How can a binder cover exposed aromatic and aliphatic side chains while also accommodating the charged groups beside them? A nanobody faces that problem at this site on a CSD domain-containing protein from Micrococcales. The structures here are modelled, so read every effect on binding as a prediction, not a measurement.

Target sequence: MSASDKPPAADLATITTWLPEESHGVATTDTDRHEVWIFFPMLRGGLRTDQLYVGKRVHLTYEPTPDQDGYKWIGIEVTPLPR

Starting nanobody: QVQLQESGGGLVQAGGSLRLSCAASERTVSDYPMGWFRQGPGKEREFAAAIFPGLGRTYYADSVKGRFTISRDNDKNTVYLQMNSLKPDDTAVYYCAAIDLSPRSGSATRVSIWYWGQGTQVTVSS

The predicted pose of the binder on its target:
């Protein structure tokens, strides 16, 4: 079976890598410590690339990439934390 | 060693359509996120569209959403960009790109490797 038949996962996450000039990086999720690849077209809710840095907290939805040696978790939407 | 070659550019009237192709070496299309970037006259290179390996999720810049469609054929190791309802502002050199995400983190160190094609010119006349 596959994660493709399930709703995307959602969690709070911390940016653990961010490459500002390339506007992509990695967020690590709270619940299962998944390392999720993110890049700027995934940013929503007014979140801009210049607001991302290592340590920043975000909310994200994400899904597995089903094979390809391994990887990986890939982002769908990255949003600011709700208040 | 990833090698990318774009084709399909040309001159088209506003409102027209064009389909770009990006032939990639070996397993690139099945293994790497791939996409299209463009650089118009006097502008910086900007993102247009991307497709990810596995499930094939796609992403688009707001400026092209609804008009451009990225797709792939893993067997031919080729990515396509179907461009409809073209406008003069779409005039640009279009570059195919692939990203190797295998590298590990290093906060200030580049952890991914970008591969670029040489570009194909698209000119939209009014």
């Amino acid at each position: 079976m596959s994660a493709s038949d399930k709703p995307p996962a959602a969690d709070l996450a911390t940016i653990t890598t961010w490459l500002p000039e390339e506007s992509h990086g990695v967020a690590t999720t709270d619940t299962d410590r998944h390392e999720v690849w993110i890049f700027f077209p995934m940013l929503r809710g007014g979140l801009r690339t210049d607001q991302l840095y290592v340590g920043k907290r975000v909310h994200l939805t994400y899904e597995p990439t089903p094979d390809q040696d391994g990887y990986k978790w890939i982002g769908i939407e990255v949003t600011p934390l709700p208040r | 060693q990833v090698q990318l070659q774009e084709s399909g550019g040309g001159l088209v009237q506003a409102g027209g359509s064009l389909r770009l192709s990006c032939a990639a070496s070996e397993r690139t299309v099945s293994d790497y996120p791939m996409g299209w970037f463009r650089q118009g006259p006097g502008k910086e290179r900007e993102f247009a569209a991307a497709i990810f390996p596995g499930l094939g999720r796609t992403y688009y810049a707001d400026s092209v959403k609804g008009r451009f469609t990225i797709s792939r054929d893993n067997d031919k190791n080729t990515v396509y960009l179907q461009m409809n309802s073209l406008k003069p502002d779409d005039t640009a050199v279009y570059y195919c790109a692939a990203i190797d995400l295998s590298p590990r983190s290093g906060s200030a160190t580049r952890v991914s490797i970008w591969y670029w094609g040489q570009g194909t010119q698209v000119t939209v006349s009014s």

Numbering is sequential along each chain and follows no antibody scheme. Each variant is built on the running best and compared with it. Substituted residues are always the binder's, and the partners they touch are the target's.

What does R27H+L55R do, when Arg27 in CDR1 has no stable partner and Leu55 in CDR2 only grazes Glu63? Computed binding goes up, and both substitutions are kept. His27 also lacks a partner, but Arg55 forms a salt bridge with Glu63 and a hydrogen bond to the Lys6 backbone. That makes it the likelier contributor, though this variant cannot separate the two.

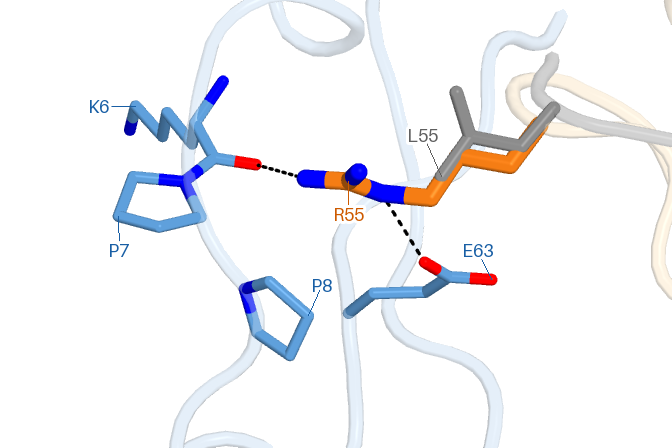
L55R beside target Lys6, Pro7, Pro8 and Glu63, with the old side chain overlaid in gray, the new one orange and the target blue. In every panel, a dashed line is a polar contact in that particular model; the text goes by what most predictions agree on, which may be fewer bonds.

How does R55A+R57Q fare, given that both CDR2 arginines pair with Glu63 and Arg57 also lies against Ile76? It ranks worse. No reliable pose emerges, but removing both positive partners of the glutamate is a plausible cause.

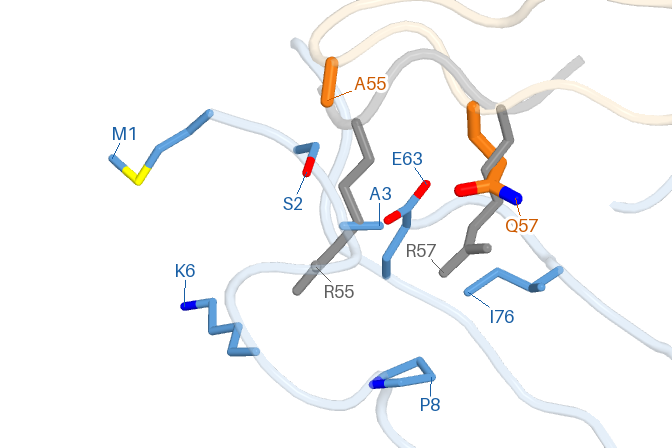
R55A+R57Q with target Lys6, Pro8, Glu63 and Ile76.

Tyr59 in CDR2 rests on Phe39, Pro41 and Met42, so what follows from Y59G? The predicted loss is large, and the binder cannot be placed with confidence. Glycine has no side chain, which presumably leaves this hydrophobic patch uncovered.

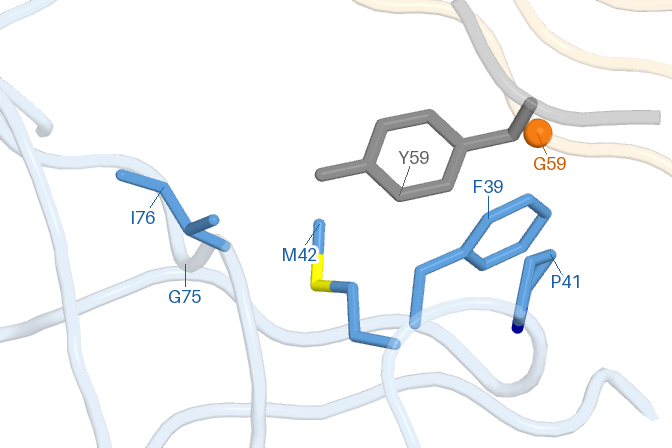
Y59G with target Phe39, Pro41 and Met42.

What about P33G+F52K, where Pro33 in CDR1 makes no lasting contact and Phe52 in CDR2 sits among Trp37, Phe39, Met42 and Ile74? Computed binding goes down sharply, leaving no dependable pose. Burying lysine's charge among nonpolar groups is probably costly, although glycine may also loosen CDR1.

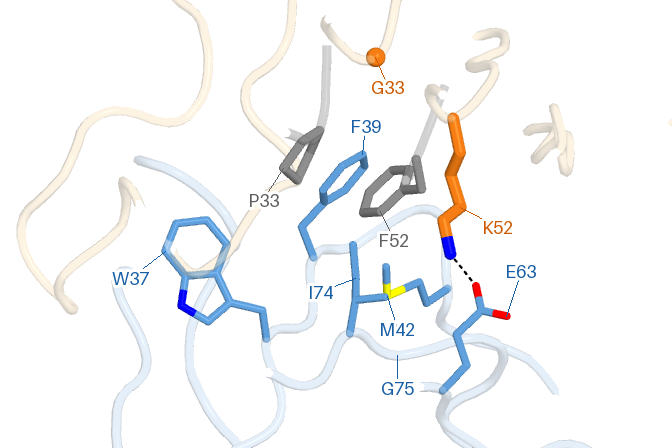
P33G+F52K with target Trp37, Phe39, Met42 and Ile74.

What happens when Y59V puts a small, branched hydrophobe where tyrosine meets Phe39, Pro41 and Met42? The modelled interface deteriorates. Val59 merely brushes Arg44, and binder Phe52 loses Trp37. Valine seems too short to span the patch.

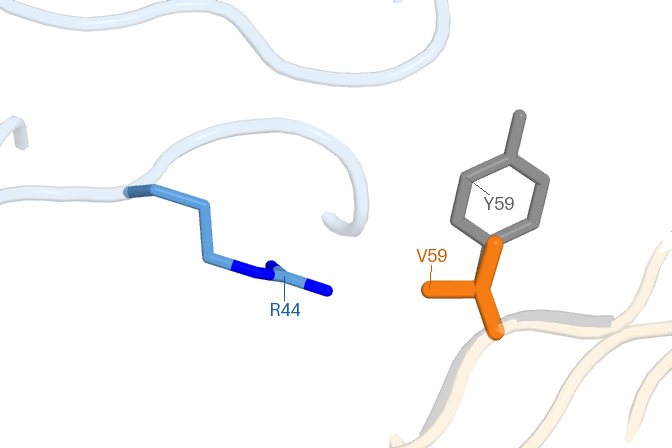
Y59V near target Arg44, with the old binder overlaid on the new pose.

Gly54 in CDR2 hardly reaches Pro66, so how much does G54P matter? It brings a large predicted gain and joins the running best. Pro54 fits against Glu63 and Thr65, while target Phe39 gains binder Trp114 and loses binder Tyr59. Replacing glycine probably both fills space and steadies the loop.

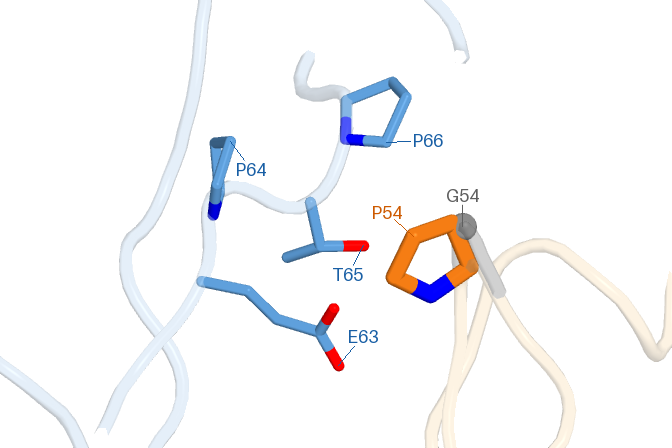
G54P with target Glu63, Pro64, Thr65 and Pro66.

Where does F52W+S112D lead, with Phe52 in its hydrophobic cluster and Ser112 in CDR3 hydrogen-bonding to His24 and touching Trp37? The variant ranks far worse. Trp52 keeps Phe39, Met42 and Ile74 but loses Trp37, and binder Phe47 leaves Phe39. Asp112 lies against His24, close to the negative Glu22. Crowding by the larger ring, charge repulsion or both could be responsible.

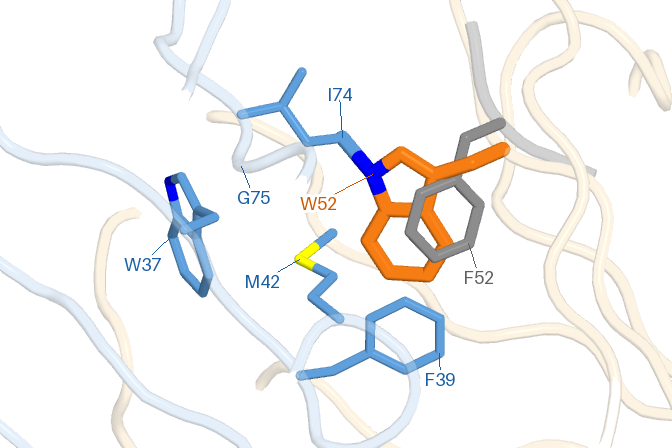
F52W with target Trp37, Phe39, Met42 and Ile74.

What comes of the reversal R55L, now that Arg55 engages Glu63, Pro8 and the Lys6 backbone? Computed binding goes down. Leu55 reaches Ser4, but its side chain offers neither charge nor hydrogen bonds. This isolates position 55 and supports the inference that arginine's polar contacts matter.

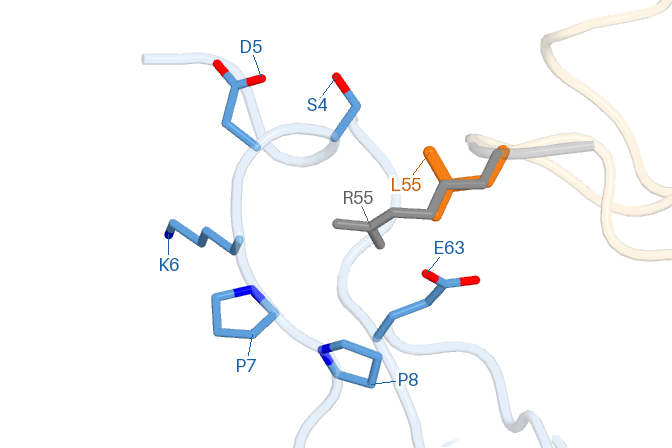
R55L with target Ser4, Lys6, Pro8 and Glu63.

How do Trp37, Phe39, Met42 and Ile74 respond when F52M exchanges the ring they touch for a flexible chain? The modelled interface improves, and Met52 is carried forward. It retains all those partners except Ile74, which binder Pro53 picks up. Binder Pro33 now meets Trp37, and binder Ala50 meets Phe39. A pliable hydrophobe may let its neighbours settle closer.

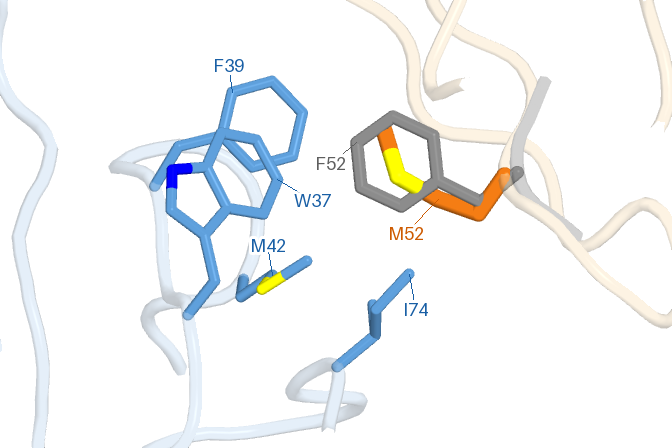
F52M with target Trp37, Phe39, Met42 and Ile74.

With Ser112 now only skimming His24 and Trp37, what is the effect of S112A? The ranking is essentially unchanged, and serine stays. Alanine makes the same light contacts, suggesting that the hydroxyl contributes little in this design.

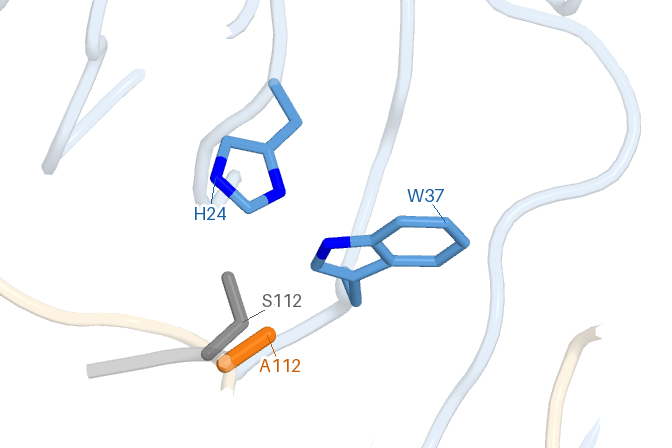
S112A with target His24 and Trp37.

What results from M52I+R55G, when Met52 touches Trp37, Phe39 and Met42, and Arg55 holds Glu63 and the backbones of Ser4 and Lys6? The answer is a predicted loss. The binder shifts, Ile52 contacts Phe39 and Ile74, and Gly55 has no stable partner. Losing the arginine probably hurts, and isoleucine's own effect cannot be separated from it.

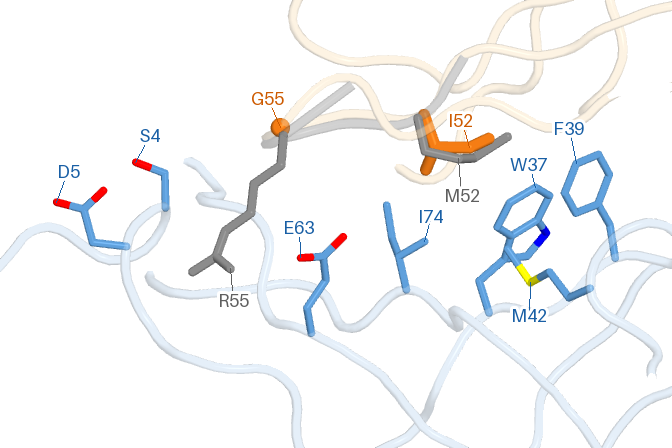
M52I+R55G with target Ser4, Trp37, Phe39, Met42, Glu63 and Ile74.

Does R110K alter anything at a CDR3 position with no persistent target contact? Computed binding stays about level, so Arg110 remains. Lysine finds no partner either and preserves the charge, which probably explains the indifference.

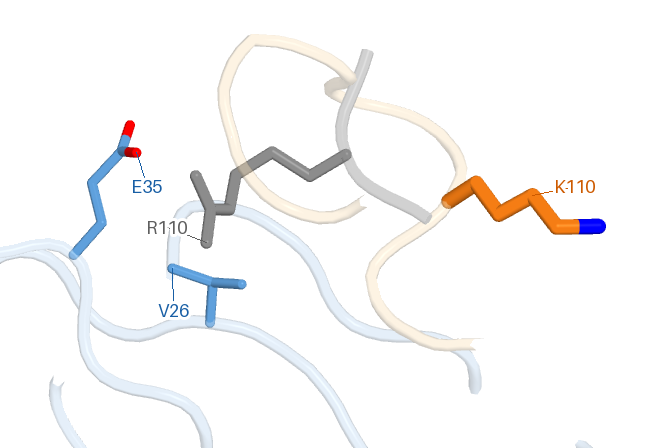
R110K with target Val26 and Glu35.

How does Y59Q compare, now that Tyr59 covers Phe39, Pro41 and Met42 and hydrogen-bonds to the Ile76 backbone? It ranks worse. Gln59 keeps Pro41 and the backbone bond and adds a hydrogen bond to Arg44, but gives up Phe39 and Met42. Binder Ala50 also loses Phe39. An extra polar contact apparently cannot repay the ring's packing.

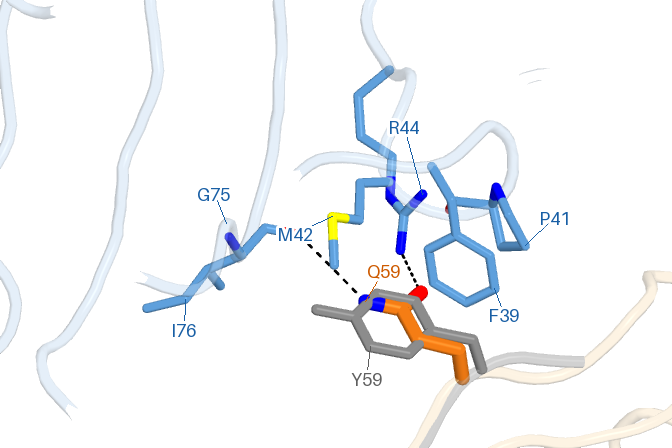
Y59Q with target Phe39, Pro41, Met42, Arg44 and Ile76.

Pro54 leans on Glu63 and Thr65, so what does P54N bring? The modelled interface holds roughly steady, and the running best keeps proline. Asn54 contacts Ser4, Thr65 and Pro66. The earlier predicted gain may therefore owe more to having a side chain here than to proline's particular rigidity.

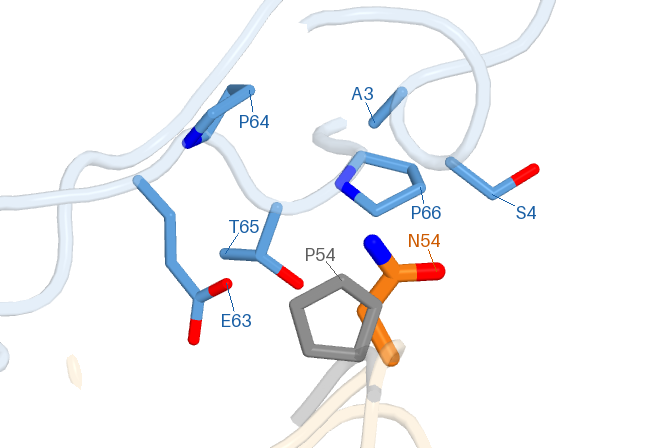
P54N with target Ser4, Glu63, Thr65 and Pro66.

What does R57Y+L101E do, where Arg57 meets Glu63 and Ile76, and Leu101 in CDR3 nestles against Trp37, Lys72 and Ile74 while its backbone hydrogen-bonds to Lys72? Computed binding goes down. Tyr57 preserves the packing but loses the salt bridge to Glu63. Glu101 keeps leucine's neighbours and trades the backbone bond for a salt bridge with Lys72. Either the lost charge at 57 or the new charge beside nonpolar groups could be the cause.

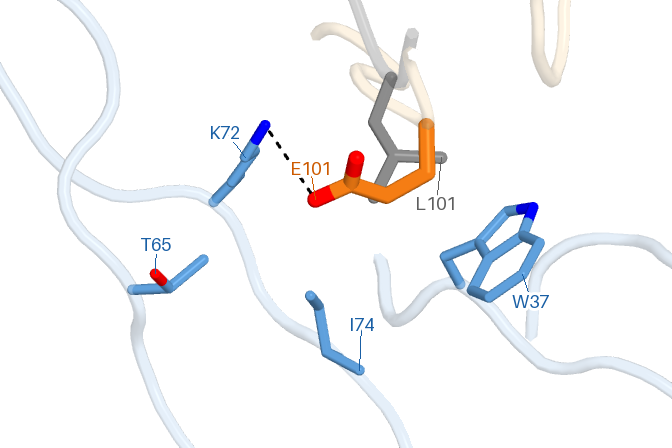
L101E with target Trp37, Thr65, Lys72 and Ile74.

And what if L101D alone replaces the leucine lying against Trp37, Lys72 and Ile74? The modelled interface deteriorates. Asp101 forms a salt bridge with Lys72 and still touches Trp37, but loses Ile74 and the backbone hydrogen bond. Stripping water from a carboxylate likely costs more here than the ion pair returns.

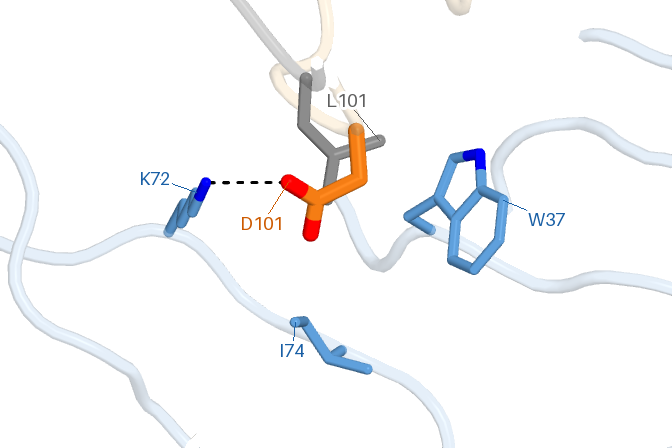
L101D with target Trp37, Lys72 and Ile74.

The best design overall carries R27H+F52M+G54P+L55R. It ranks far better than the start, and its interface is predicted with confidence.

Final sequence: QVQLQESGGGLVQAGGSLRLSCAASEHTVSDYPMGWFRQGPGKEREFAAAIMPPRGRTYYADSVKGRFTISRDNDKNTVYLQMNSLKPDDTAVYYCAAIDLSPRSGSATRVSIWYWGQGTQVTVSS

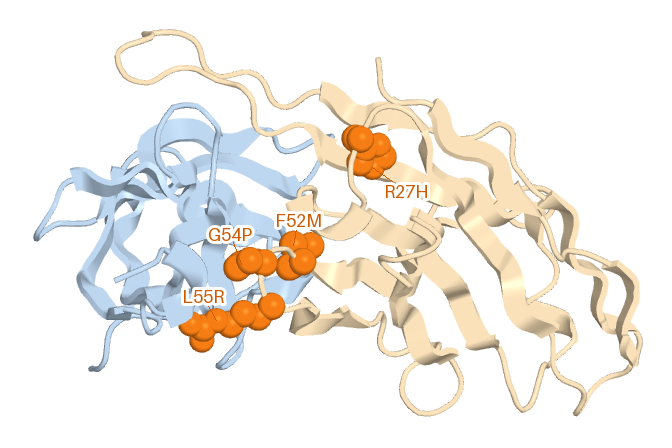
The final complex, with the target pale blue, the binder pale orange and side chains that differ from the start as orange spheres.

The predictions favor a hydrophobic centre flanked by positive charge directed at target Glu63. CDR2 carries much of the interface, with flexible, nonpolar methionine at 52 against target Trp37, Phe39 and Met42, and a tyrosine ring at 59 across Phe39, Pro41 and Met42. Proline or asparagine at 54 reaches target Thr65. Arginines at 55 and 57 pair with Glu63, though only the value of 55 is shown in isolation. Binder Leu101 extends the nonpolar cover, and binder Phe47 and Trp114 add contacts whose importance is untested.

The predictions tolerate conservative substitutions at binder positions 110 and 112. They disfavor glycine at 54, leucine at 55, loss of the ring at 59 and an acid at 101, even one that gains a salt bridge. On the weaker evidence of paired substitutions, they also argue against lysine or tryptophan at 52 and an acid at 112, near target Glu22.